Our target was an FAD-binding oxidoreductase from Rudanella, or possibly a single domain of it. The site lay mainly on two helical stretches and an adjoining loop, and the binder was a 64-residue miniprotein. All the structures and binding effects here came from computer models, and none should be taken as an experimental finding.

Here is the target sequence: MLRIGFLGLCLVGSSLAGFGQKATVKRTPKTASSPLTYKGRVITVTSGGGFTGRSTSYSLQDDGRLYGKRSTDAGYALLGKQSAPNTRRVFWSLEDRCKIKTTQFDNPGNMYKAVSWRKGKEEYTVTWGSPKDSVPDSYEKFYSAFMATIPANMRLKK

And here is the starting binder: MIEKNGIYLVELIDSEGKPRYFPLKKKISVEELKKLTDLELHELFADPDNPEGFDEFRKILRAQ

One side of the site ran from the target's P85 to R97, and the other from F142 to R155. The binder faced them with its second and third helices. As we go, residues numbered up to 64 belong to the binder, and all higher numbers to the target. Each mutant was built on the current lead, meaning the best design up to that point, initially the starting binder.

The first mutant combined S15→P and L39→F. S15 sat in a loop with no steady target contact, while L39, on the second helix, rested against R89, V90, A145 and T149. With both replacements, binding was likely to be poorer. The model could not place this mutant reliably, so we cannot tell whether the stiffening proline, the larger ring or the combination was responsible.

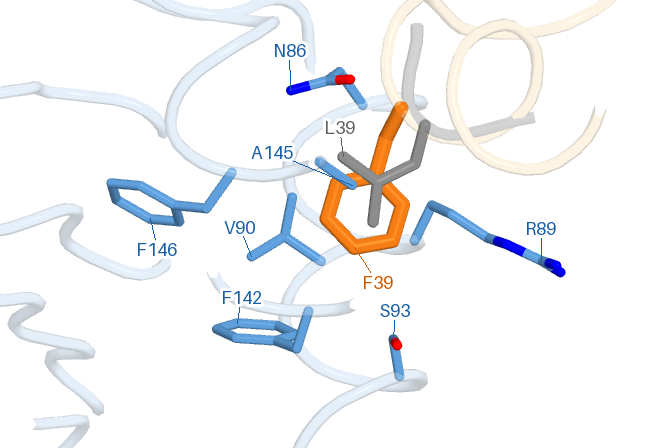
L39→F near the target's V90, S93, A145 and F146, with the old side chain gray, the new one orange and target residues blue. These views use one predicted model apiece and draw its polar contacts as dashes; the text follows the consensus of the predictions, so the two can differ.

Next came R58→H, on the third helix, where the arginine hydrogen-bonded to the backbone of T149. Compared with the current lead, it was predicted to reduce affinity sharply. No dependable binding mode emerged. Histidine is much shorter than arginine and probably could not reach that backbone.

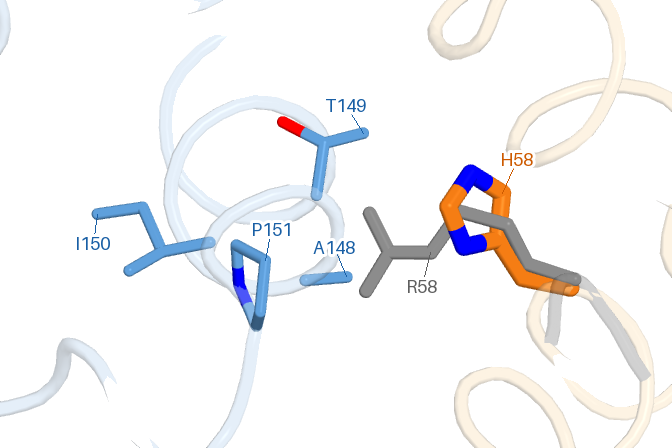
R58→H, laid onto the earlier pose, with the target's A148, T149, I150 and P151.

Then we had H42→F with D55→E. H42, on the second helix, lay against A145 and A148, and D55, on the third, only grazed P151 and A152. This enlargement of both side chains greatly weakened predicted binding and left the binder's position uncertain. A phenyl ring may have been too bulky against the target helix, although the glutamate could also have contributed.

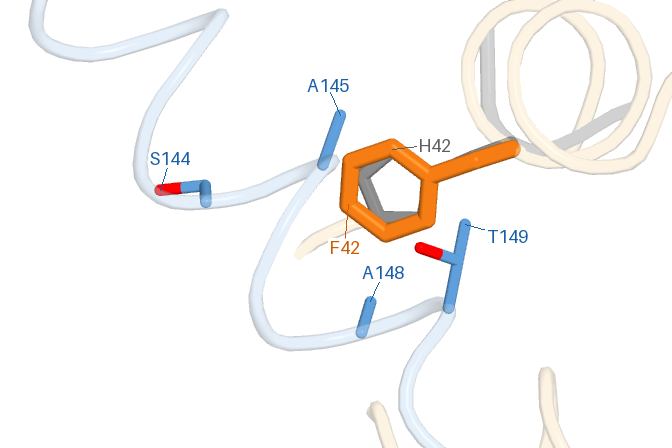
H42→F, laid onto the earlier pose, with the target's S144, A145, A148 and T149.

The following mutant paired E40→S with R58→K. E40, on the second helix, lay along R89 and formed a salt bridge with it, while R58 held the T149 backbone. With this pair, binding was likely to be much poorer, and the model found no convincing arrangement. Serine has no charge to offer R89, and lysine keeps arginine's charge but lacks its broad hydrogen-bonding head. Either might have mattered.

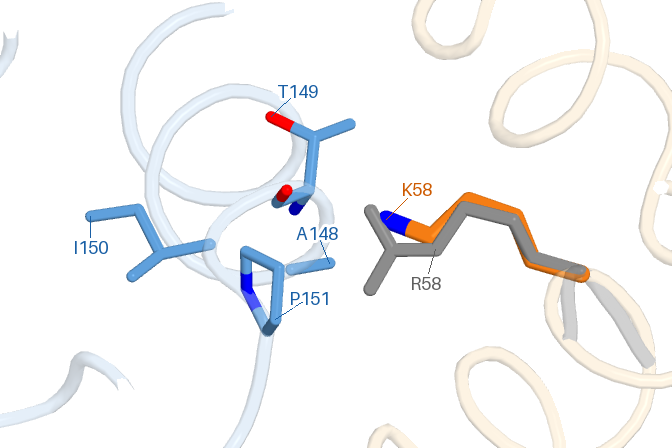
R58→K, laid onto the earlier pose, with the target's A148, T149, I150 and P151.

F54→M replaced a third-helix ring that leaned on A148. It was predicted to lower affinity substantially. There was no trustworthy complex to inspect, and that modest original contact does not explain why another hydrophobic residue fared so poorly.

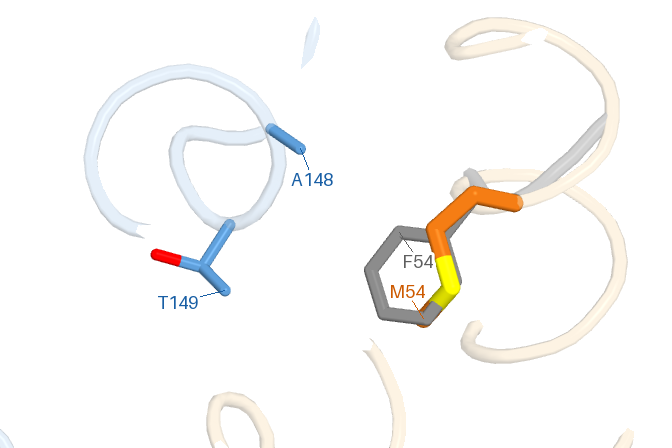
F54→M, laid onto the earlier pose, with the target's A148 and T149.

We then came to D38→A with E40→K. D38, early in the second helix, hydrogen-bonded to N86 and touched T149, and E40 was paired with R89. This removal of two acids weakened modelled binding severely, with no settled placement. Lysine would put a positive charge beside R89, so repulsion is a plausible cause, though alanine also gave up the aspartate's polar group.

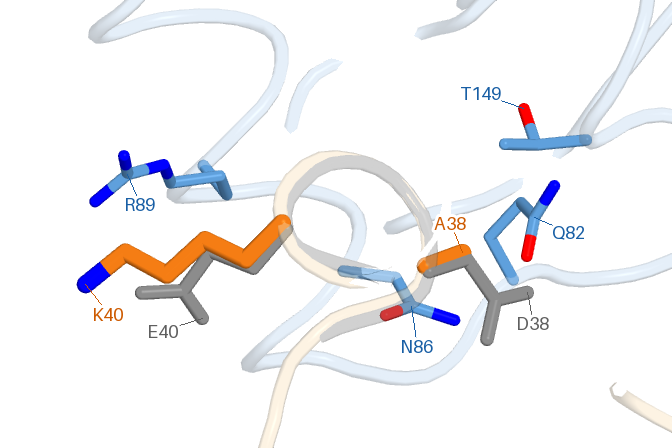
D38→A and E40→K, laid onto the earlier pose, with the target's N86, R89 and T149.

E40→N changed only the partner of R89. With it, binding was likely to be far poorer, and the model again failed to dock the binder convincingly. Asparagine is polar but shorter and neutral, which suggests that R89 needed glutamate's charge, its reach or both.

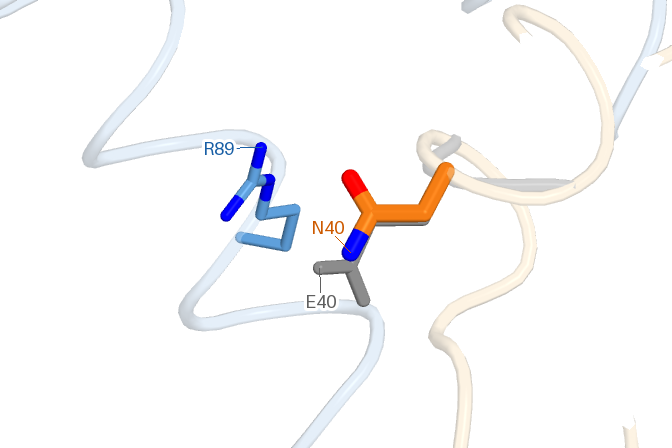
E40→N, laid onto the earlier pose, with the target's R89.

P51→L altered a third-helix residue that had no steady contact with the target. Compared with the current lead, it was predicted to enhance affinity. The leucine reached A148 and R155. Elsewhere, D55 gained a salt bridge to R155, E43 gained one to R89, and H42 met S144. Leucine probably supplied a nonpolar surface that proline could not extend so far, and may have let the helix settle differently. This mutant became the current lead.

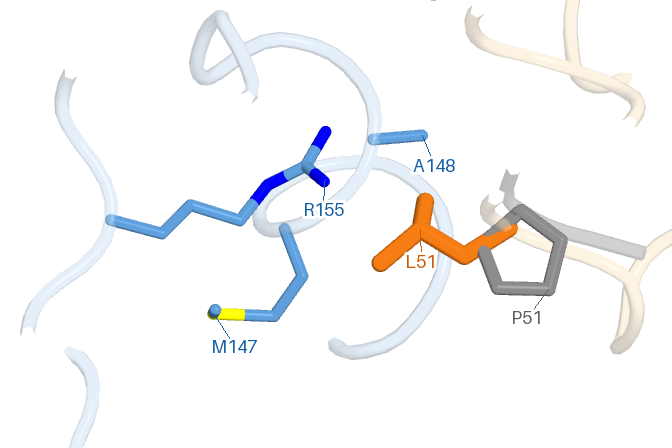
P51→L with the target's M147, A148 and R155.

On that background came D38→S and E43→D. D38 still hydrogen-bonded to N86, and E43, on the second helix, bridged to both R89 and R97. These smaller side chains markedly weakened predicted binding and left no reliable pose. Aspartate keeps the charge but may have fallen short of the arginines, although we cannot separate that from the serine's effect.

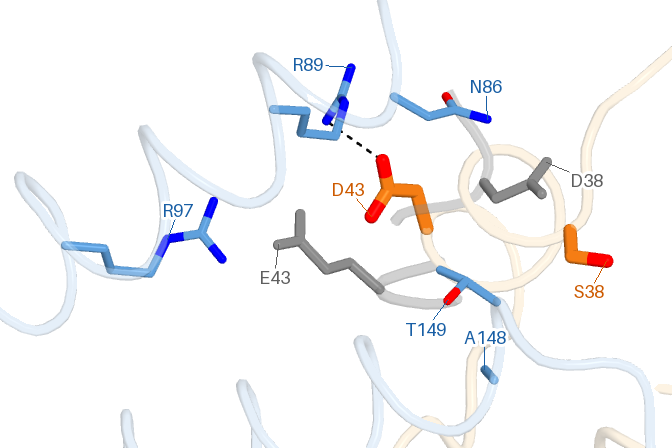
E43→D and D38→S with the target's N86, R89, R97 and T149.

L39→S changed the leucine that now nestled among R89, V90 and A145. With this replacement, binding was likely to be much poorer. The complex was no longer well defined, presumably because a small polar side chain left a largely nonpolar patch uncovered.

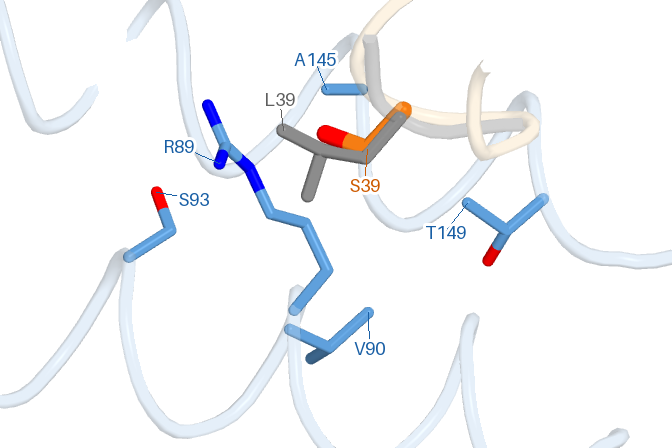
L39→S, laid onto the earlier pose, with the target's R89, V90, S93 and A145.

Next, D38→H accompanied H42→N. The aspartate had engaged N86 and T149, and the histidine had covered S144, A145 and A148. The pair was predicted to reduce affinity greatly, and the model could not settle on an orientation. Histidine at 38 may have crowded N86, or a polar amide at 42 may have suited the target's alanines poorly.

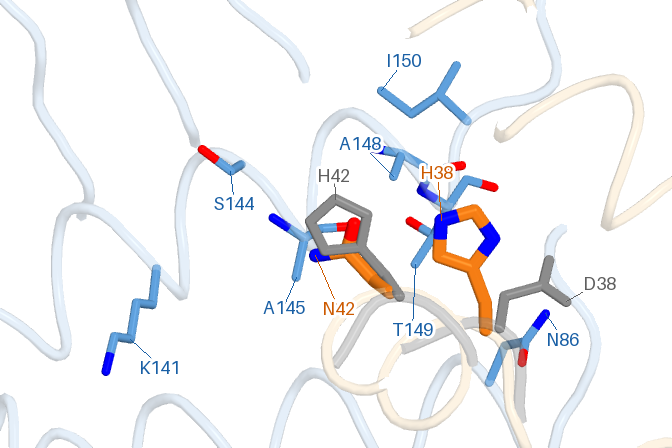
D38→H and H42→N, laid onto the earlier pose, with the target's N86, S144, A145 and A148.

E40→L and D55→P each replaced a salt-bridging residue, the partners of R89 and R155 respectively. This uncharged pair weakened computed binding drastically, giving no credible complex. Neither new residue could form a salt bridge, and proline might also have distorted the third helix.

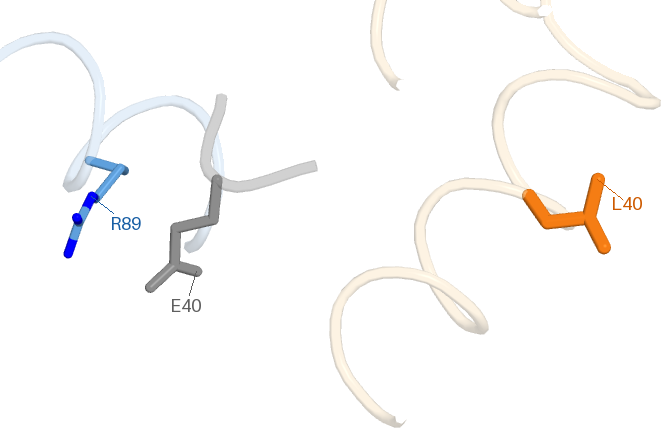
E40→L, laid onto the earlier pose, with the target's R89.

Then came E40→W with H42→S, changing the acid beside R89 and the ring over S144, A145 and A148. With these replacements, binding was likely to be far poorer, and the placement was unresolved. Tryptophan can stack against arginine but cannot balance its charge, which fits the other results at 40. The serine's share remained unknown.

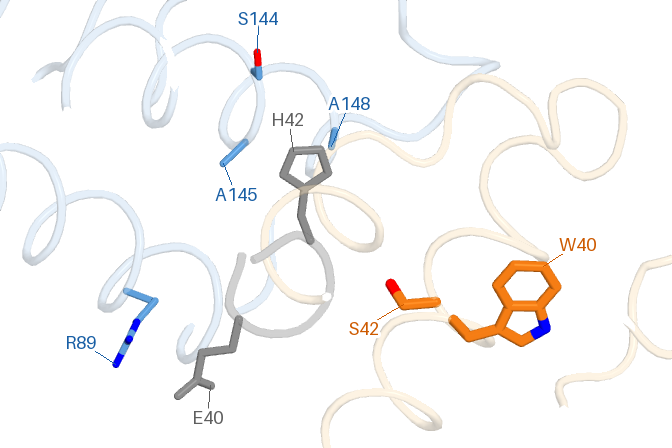
H42→S and E40→W, laid onto the earlier pose, with the target's R89, S144, A145 and A148.

Another mutant joined L39→F to H42→A. The leucine had touched R89, V90 and A145, and the histidine S144, A145 and A148. Compared with the current lead, the pair was predicted to enhance affinity greatly. F39 kept the leucine's partners, added S93, F142, F146 and T149, and hydrogen-bonded through its backbone to N86. A42 touched only A145. The binder's P48 and D49 reached S144, while D38 lost its hold on N86.

The ring seemingly filled the space between the target helices more fully, and alanine, about a turn away, may have allowed a closer approach. Remember, though, that L39→F had fared poorly alongside S15→P, before L51 was present. Its value may depend on context, and neither replacement can take sole credit here. Both were carried forward.

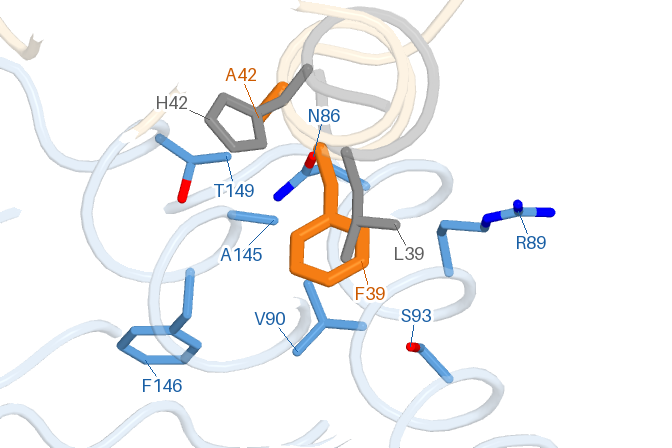
L39→F and H42→A with the target's N86, V90, S93, A145 and F146.

G53→Q and F54→N changed neighbours on the third helix. G53 had no steady target contact, and F54 lay against A148. This polar pair strengthened predicted binding. Q53 still made no lasting contact and N54 merely brushed A148, but the binder's A42 and F45 now met A148, and L51 reached A152. Meanwhile F39 lost R89 and T149, and E43 lost its bridge to R89. Glutamine may have steadied the helix, as it favors helices more than glycine does, or the smaller residue at 54 may have let the surfaces shift. This became the current lead.

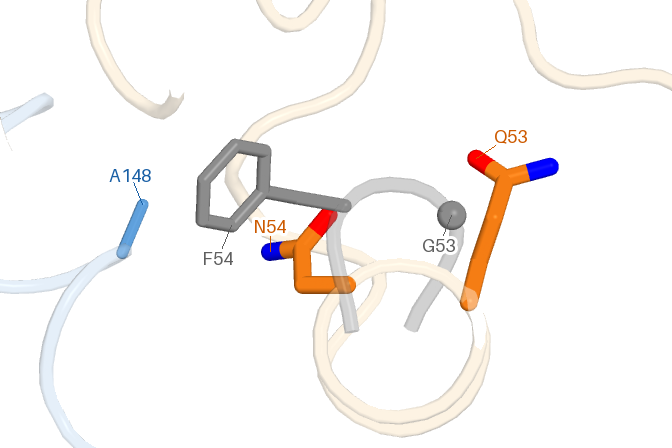
F54→N and G53→Q with the target's A148.

F39→A removed the ring seated among V90, S93, F142, A145 and F146. With it, binding was likely to be much poorer, and the model lost any clear pose. A methyl group presumably left that hydrophobic space mostly empty, echoing the serine result.

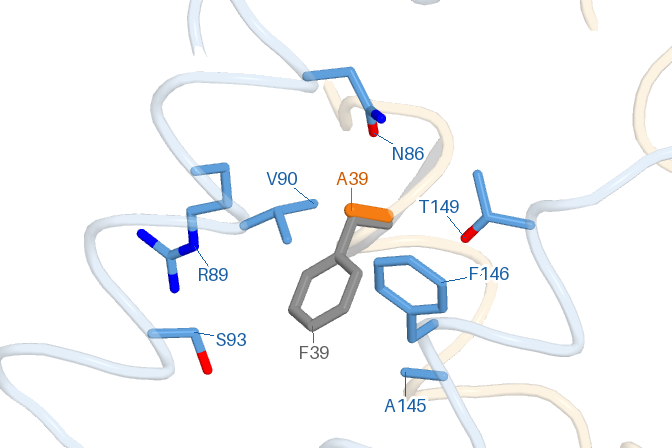
F39→A, laid onto the earlier pose, with the target's V90, S93, A145 and F146.

E40→T came with N54→S. E40 still paired with R89, whereas N54 only skimmed A148. The combination was predicted to cut affinity steeply and yielded no secure placement. Losing the salt bridge seems the likelier cause, given E40→N, but serine was not tested alone.

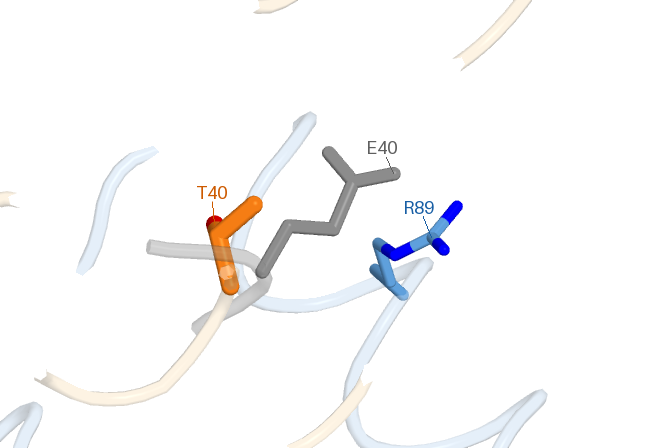
E40→T with the target's R89.

F39→Y was combined with R58→T. F39 occupied its hydrophobic niche, and R58 now hydrogen-bonded to the backbone of A148. These hydroxyl-bearing replacements strongly weakened modelled binding, leaving the complex uncertain. Tyrosine may have pushed a polar group into nonpolar surroundings, threonine was probably too short to reach the backbone, and either could account for the result.

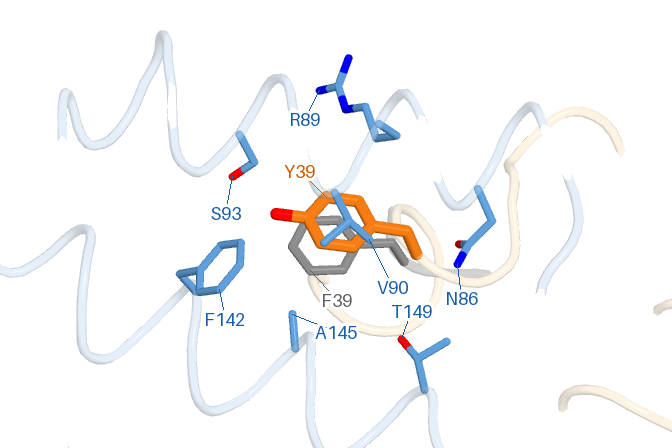
F39→Y, laid onto the earlier pose, with the target's V90, S93, F142 and A145.

The best design overall therefore carried L39→F, H42→A, P51→L, G53→Q and F54→N. It was predicted to bind far better than the starting binder, with a confidently modelled interface.

Here is its sequence: MIEKNGIYLVELIDSEGKPRYFPLKKKISVEELKKLTDFELAELFADPDNLEQNDEFRKILRAQ

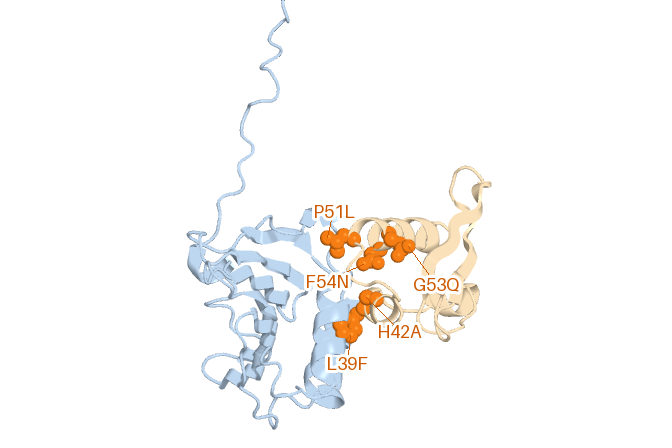
The final complex, with the target pale blue, the binder pale orange and side chains that differ from the start as orange spheres.

So what did this target want? The predictions favored a large nonpolar side chain at binder position 39, with phenylalanine against V90, S93, F142, A145 and F146, accompanied by a small alanine at 42 over A145 and A148. They favored glutamates at 40 and 43 to meet R89 and R97, with firmer evidence for 40. On the third helix, they favored leucine at 51 against A152 and R155, and arginine at 58 to reach the target backbone. Glutamine at 53 and asparagine at 54 were supported only as a pair. The binder's T37 against P85 and N86, F45 against A148, and D55 at P151 and the A152 backbone completed the interface.

The predictions argued against small side chains at 39, giving up the glutamate at 40, shortening the arginine at 58, and methionine at 54. Replacements at 38, 43 and 55, and tyrosine at 39, deserve caution too, although they were only ever tested alongside another change.